Side-chain substitutions in a minibinder against a bacterial DUF4268 domain-containing protein

The target, a bacterial DUF4268 domain-containing protein: MYSKQEAKQIRQQFWTMFGKRYDRKWMLYDTKLKDVVLKFSFEDRRALVSIDITHEDAIFRAYYYEKLLSLKSILLEEVNNELIFEENYQLESGKIISRVFVMLEGVKIKKQTDWPDVYEFYYENMSKLEAFFIEYKDFIEA

The starting binder, 64 residues long: QEKKKVSPEELKKKLKEFFEAYEEGVKKDLGGKPKDIDTLLIVFARVNNFELEDVLNVYELYFA

Folding the sequences together gives this model.
């Protein structure tokens, strides 16, 4: 059992080592679309790569989610055919977002031997997701 | 899920209210500028559980 301080240190080490492993800058929140972000997540027992639509206004959130749905076949073919489309994804904070994501299950952030698999999962999927987003950004924002 | 049956007149009224609410939302959300009418109509149909074809027909007849 890890203390809260030990758990925080493990998470900091995980992300620090990820940042050093690949010499590149990820787009993430800097998409130039308000409230549309590309995200790495590590939840309990699973890692995620996602497009998140975080608009508080439900109509705007539904609008951008529908734009992604219209590109579903392209997303499945170019990014990952296991992508999951959830219009109403509840974050731990209770906030509702729309999320299109792929996950790697059965990994734990406290199990350091899992980290190389998670890093490869992040790199492969985010690289494809960024390429997709750059190509279709104008359609998504229109 | 089973789609709602609504009269064209009721659908027209609800669609007008939706466009008015959308315009209000644009004014409040400084970063949001949805402009794709086809996407808006799809969202409207889905939120209200209406048949998309019925929504498209009313839009073409009264708003296009």
């Amino acid at each position: 059992m890890y203390s809260k301080q030990e758990a925080k240190q493990i998470r900091q080490q995980f992300w620090t080592m990820f940042g050093k492993r690949y010499d590149r800058k990820w787009m993430l929140y800097d998409t130039k679309l308000k409230d549309v972000v590309l995200k790495f997540s590590f939840e309990d027992r699973r890692a995620l790569v996602s497009i998140d639509i975080t608009h508080e206004d439900a109509i705007f959130r539904a609008y951008y989610y529908e734009k992604l749905l219209s590109l579903k076949s392209i997303l499945l073919e170019e990014v990952n055919n296991e992508l999951i489309f959830e219009e109403n994804y509840q974050l731990e904070s209770g906030k509702i977002i729309s999320r299109v994501f792929v996950m790697l299950e059965g990994v734990k952030i406290k199990k350091q031997t899992d980290w190389p698999d998670v890093y490869e999962f992040y790199y492969e999927n985010m690289s494809k997701l960024e390429a997709f987003f750059i190509e279709y950004k104008d359609f998504i924002e229109a | 899920q089973e789609k709602k049956k609504v009269s064209p007149e009721e659908l027209k009224k609800k669609l007008k209210e939706f466009f008015e609410a959308y315009e209000e939302g644009v004014k409040k959300d400084l970063g949001g500028k949805p402009k794709d009418i086809d996407t808006l109509l799809i969202v409207f149909a889905r939120v209200n559980n209406f048949e998309l074809e019925d929504v498209l027909n009313v839009y073409e007849l009264y708003f296009a």

The site centres on a target helix that offers hydrophobic I59, F60, A62 and Y63, followed by charged E66 and K67. Target loops add K34 and E87. The binder meets I59 and F60 with its first helix, lays its second along A62, Y63, E66 and K67, and also touches the target through the connecting loop.

All structures here are computed, and each binding outcome is a prediction drawn from them, not a measurement. Each round is compared with the baseline, the best design so far.

1. D29V, in the binder's connecting loop, is predicted to be tolerated. The aspartate forms a salt bridge with target K34 and rests against F60, while valine touches both without a charge. The salt bridge therefore seems dispensable, but with no gain the baseline stays.

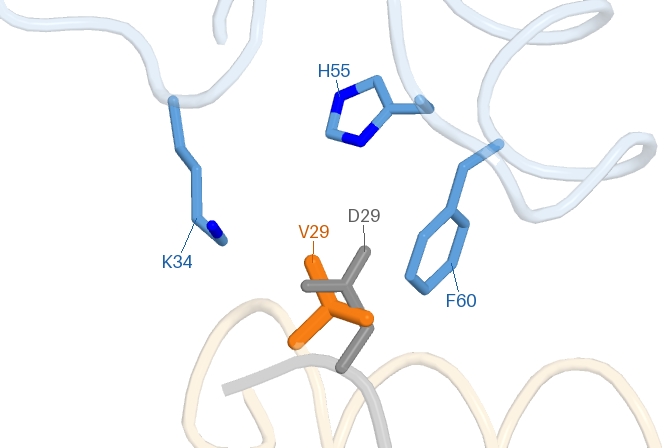
D29V beside target K34, H55 and F60, with the old side chain gray, the new one orange and target residues blue. In every panel, a dashed line is a polar contact in that particular model; the text goes by what most predictions agree on, which may be fewer bonds.

2. R46Y, in helix 2, is expected to hurt. Arginine pairs with two target acids, E66 and E87, and a neutral tyrosine cannot replace those salt bridges. This is the likely cause, although the variant cannot be placed reliably on the target.

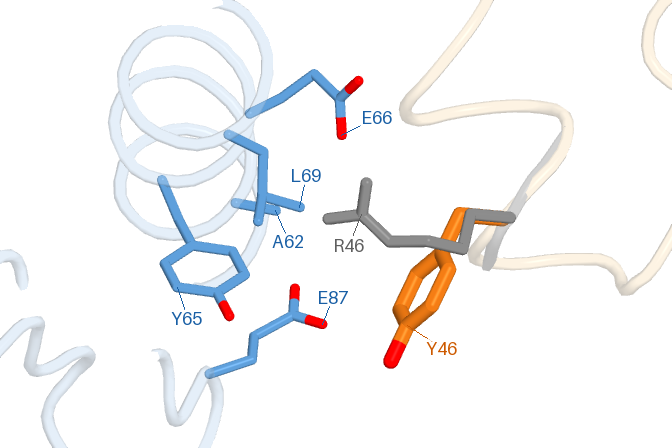
R46Y laid onto the baseline pose, with target A62, Y65, E66, L69 and E87.

3. V47M, in helix 2, comes out far ahead in the prediction. Valine makes no consistent contact, whereas the longer, flexible methionine reaches target A58 and I59, probably burying more hydrophobic surface. Binder P34 also gains target Y64, while binder V26 leaves F60 and the D29 salt bridge is lost. M47 joins the baseline.

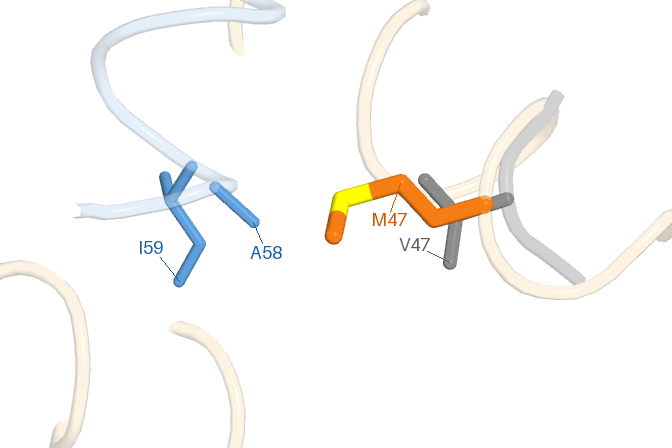
V47M with target A58 and I59.

4. With D36M in the loop, predicted binding is about the same. The backbone hydrogen bond to target Y63 survives, but packing against Y63 and the salt bridge to K67 give way to contact with A142. Binder V43 and R46 make new contacts that may compensate. The baseline keeps D36.

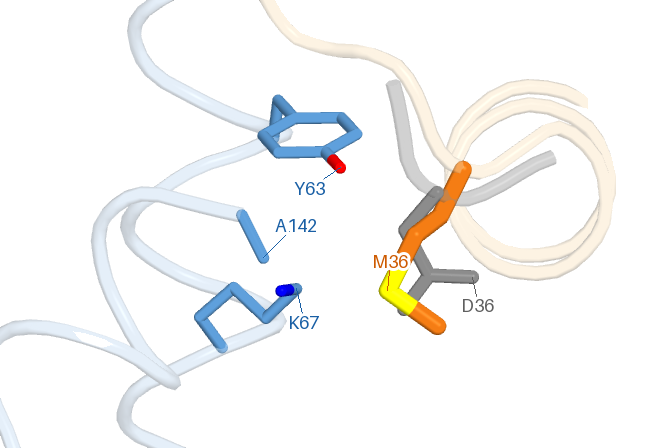
D36M with target Y63, K67 and A142.

5. G25I in helix 1 and P34Y in the loop together give weaker predicted binding. Isoleucine gains a seat on target D57 and F60. However, proline lies against target F60, Y63 and Y64, and its replacement only grazes E141 and A142. Leaving that aromatic cluster may be the cost, though neither substitution is tested alone.

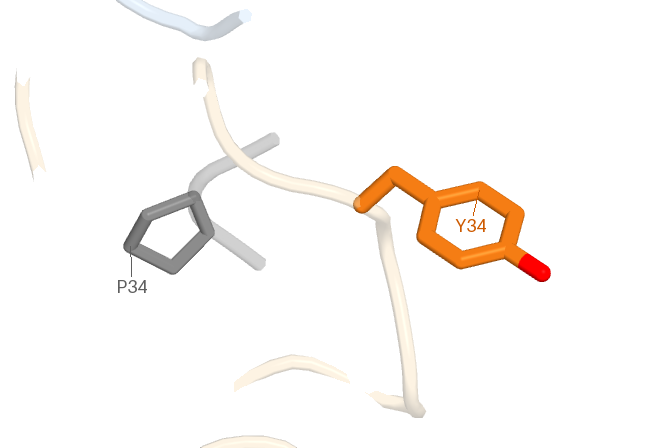
P34Y, with the old binder laid onto the new pose.

6. D29Y is predicted to be advantageous. The baseline aspartate now only brushes target K34, while tyrosine hydrogen-bonds to the K34 backbone and lies against K34, H55 and F60. Binder K35 also gains a backbone hydrogen bond to target Y63. Since valine brought no gain on the starting design, reach and a polar tip may matter more than hydrophobicity alone. Y29 is carried forward.

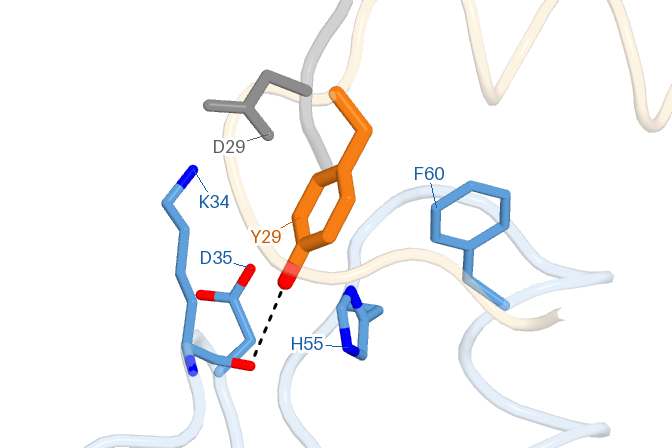
D29Y with target K34, D35, H55 and F60.

7. F18M in helix 1, combined with P34Y, is expected to hurt badly. In the baseline, F18 covers target I59 and P34 sits on the target's aromatic cluster. Disturbing both may be too much, but the model settles on no dependable arrangement from which to read new contacts.

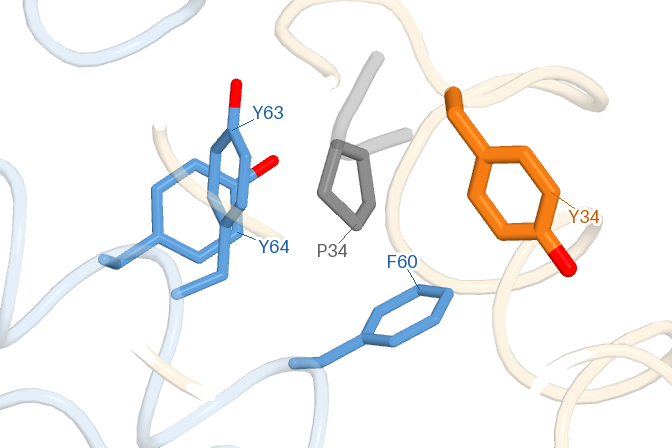
P34Y laid onto the baseline pose, with target F60, Y63 and Y64.

8. K35L, in the loop, comes out level in the prediction. A backbone hydrogen bond to target Y63 is exchanged for nonpolar contact with F60 and Y63. Neighbouring binder residues gain some contacts and lose others, apparently an even trade, and K35 stays.

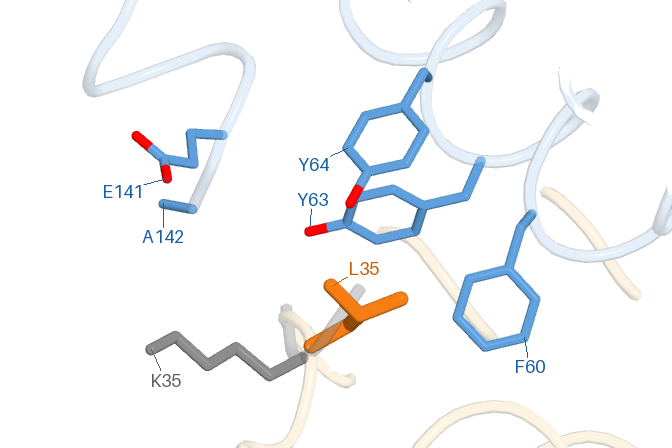
K35L with target F60, Y63, Y64, E141 and A142.

9. The variant with A21F in helix 1 and K35M in the loop is expected to be a far weaker binder. Its position on the target is uncertain. Baseline A21 just reaches target I59, and K35 bonds to Y63 through its backbone. Because position 35 accepts leucine, the bulky phenylalanine is the likelier cause, though this is unproven.

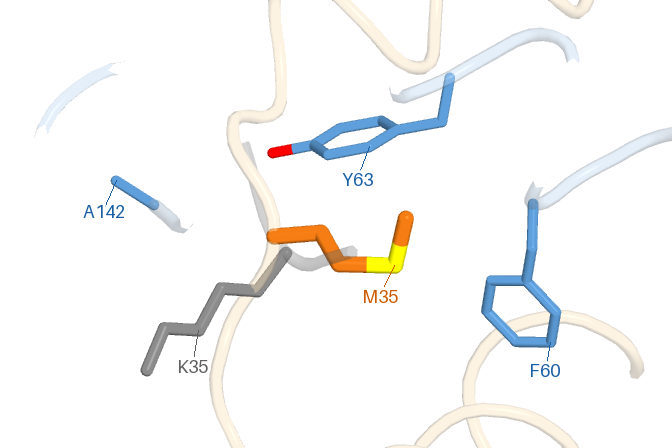
K35M with target F60, Y63 and A142.

10. T39W and R46N, both in helix 2, come out far behind in the prediction. Tryptophan keeps threonine's contacts with target Y63, E66 and K67 and adds S70 and F139. Asparagine hydrogen-bonds to target E66 but forfeits the salt bridges, and binder P34 slips off F60 and Y63. These losses may outweigh anything the larger ring offers.

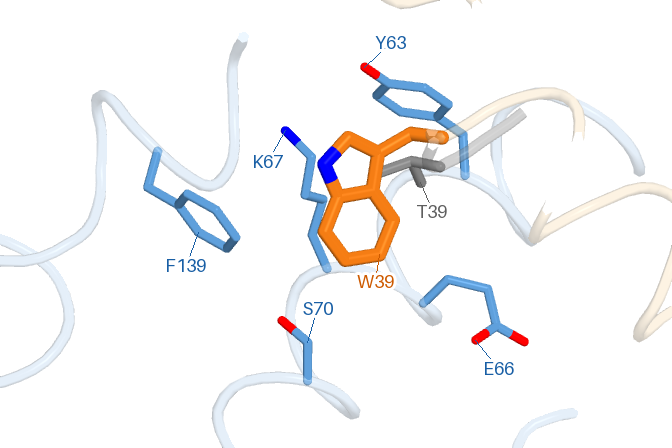
T39W with target Y63, E66, K67, S70 and F139.

11. A21Q is predicted to be damaging. Alanine and glutamine both merely skim target I59, so the contacts do not explain the result.

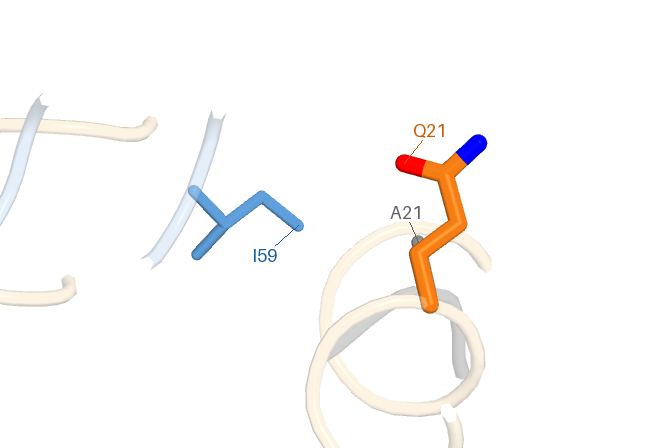
A21Q with target I59.

12. With L40W in helix 2, predicted binding is much weaker. Leucine touches target Y63, and tryptophan spreads across I59, F60 and Y63. Meanwhile binder V26 loses F60, and binder P34 loses F60 and Y63. The large ring seems to win its contacts by displacing its neighbours.

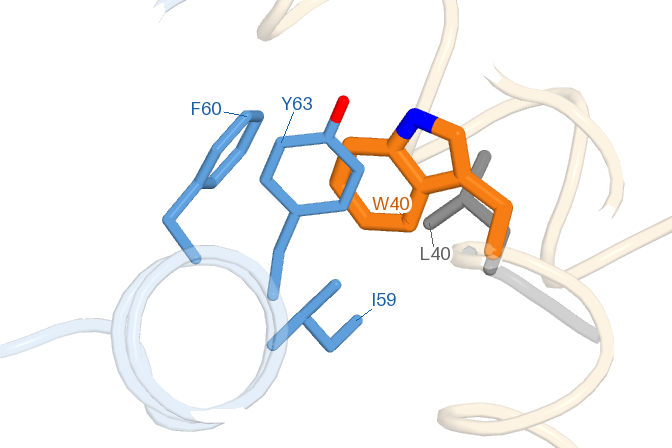
L40W with target I59, F60 and Y63.

13. R46Q is predicted to be severely damaging, and no trustworthy pose emerges. Glutamine is long and polar but lacks the charge to pair with target E66 and E87. All three neutral replacements at this position appear in losing variants, which suggests that the positive charge matters.

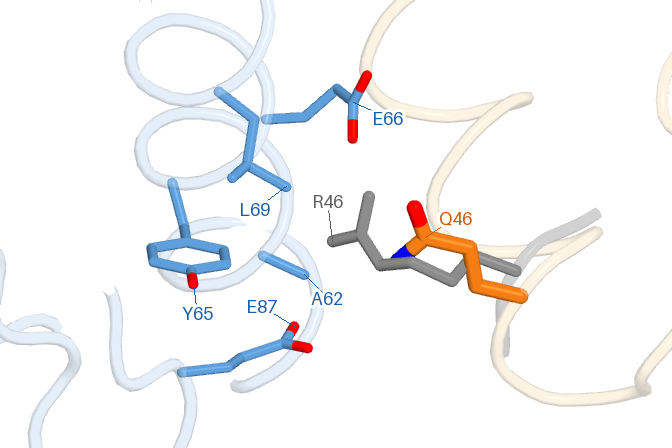
R46Q laid onto the baseline pose, with target A62, Y65, E66, L69 and E87.

14. T39F, together with L61K in helix 3, is expected to help. Phenylalanine retains target Y63, E66 and K67 and extends to S70 and F139, while binder position 61 has no stable target contact before or after. The ring is thus the more plausible contributor, though it is not isolated. Tryptophan reaches the same residues in round 10, which points suspicion there toward R46N. Both F39 and K61 enter the baseline.

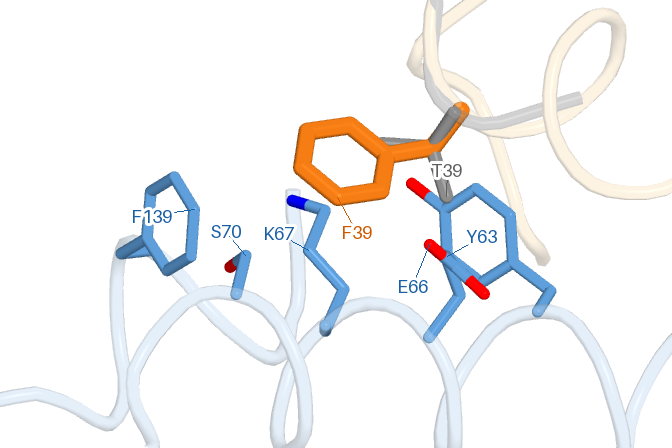
T39F with target Y63, E66, K67, S70 and F139.

15. V43I, in helix 2, falls far behind in the prediction. Valine sits on target A62 and Y63, and isoleucine adds I59 and E66. The binder loop rearranges, however, with P34 losing target F60 and Y63. One extra carbon may be enough to overfill a snug position.

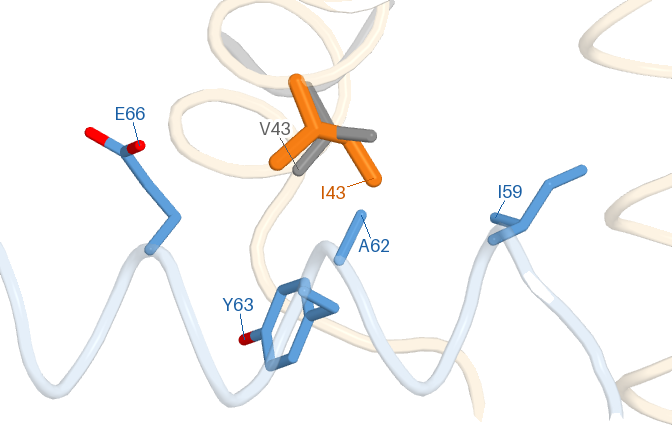
V43I with target I59, A62, Y63 and E66.

16. F18M alone gives much weaker predicted binding. Methionine loses the ring's contact with target I59, and binder P34 leaves F60, Y63 and Y64. The phenylalanine probably helps set the binder's orientation, and its loss could be enough to account for round 7.

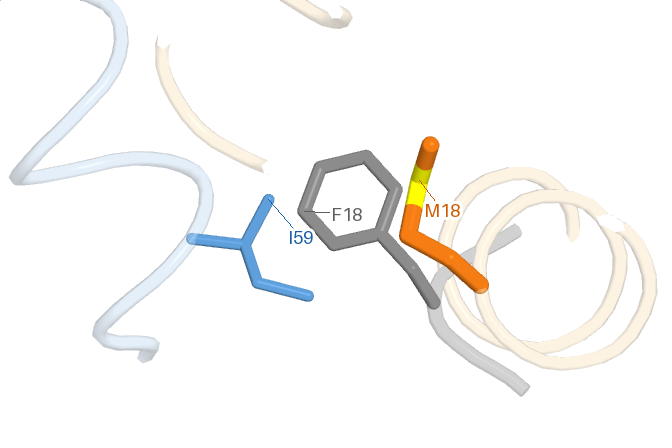
F18M with target I59.

17. A21V is expected to hurt greatly. Valine presses on target I59 where alanine hardly reaches it, but binder K35 loses its backbone hydrogen bond to Y63. Taken with the glutamine and phenylalanine variants, this suggests that position 21 needs to stay small. Valine's branching also suits a helix less well.

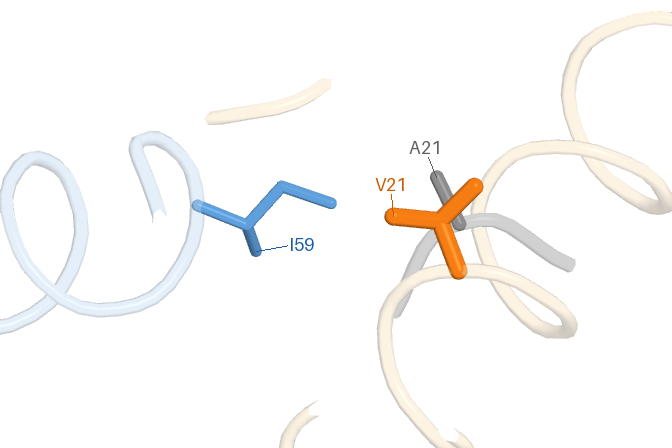
A21V with target I59.

18. Y22T, in helix 1, is predicted to be highly damaging. Tyrosine spans target I59 and F60, while threonine reaches only I59. Binder P34 again leaves the aromatic cluster, and a new salt bridge from binder K33 to target E141 apparently cannot compensate.

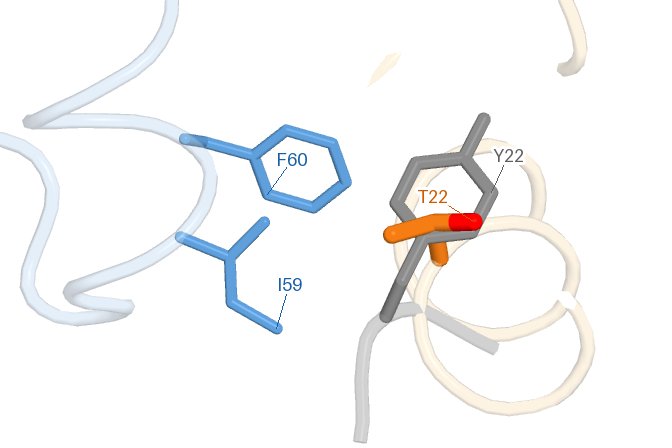
Y22T with target I59 and F60.

The best design is the baseline set in round 14. It carries D29Y, T39F, V47M and L61K, has a confidently modelled interface, and is expected to be a far stronger binder than the start.

Its sequence: QEKKKVSPEELKKKLKEFFEAYEEGVKKYLGGKPKDIDFLLIVFARMNNFELEDVLNVYEKYFA

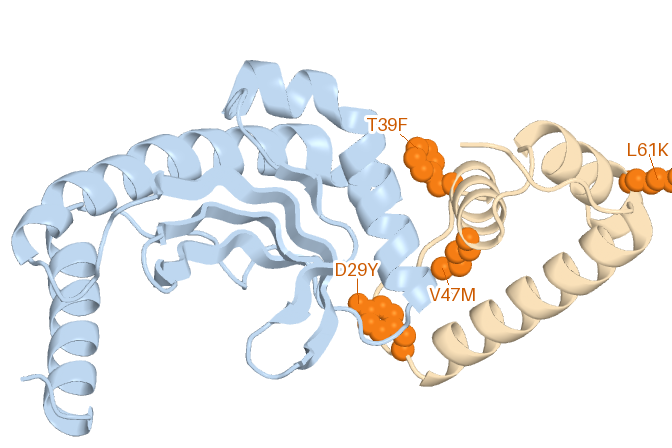
The final complex, with the target pale blue, the binder pale orange and side chains that differ from the start as orange spheres.

Against this target, the predictions favor a close hydrophobic fit around I59, F60 and Y63. The binder supplies it with aromatic F18 and Y22, a long, flexible M47, and moderately sized L40 and V43. In the binder loop, Y29 adds packing and a hydrogen bond to the target backbone, and P34 rests on the aromatic cluster. The predictions also favor arginine at binder position 46, facing target E66 and E87, and probably phenylalanine at 39, reaching toward target S70 and F139. Binder positions 35 and 36 each tolerate a hydrophobic replacement.

The changes to avoid are neutralizing binder position 46, removing the rings at 18 or 22, and enlarging 21, 40 or 43. Extra contact at one residue is a poor guide to predicted binding, especially when it comes with binder P34 moving off the target's aromatic rings.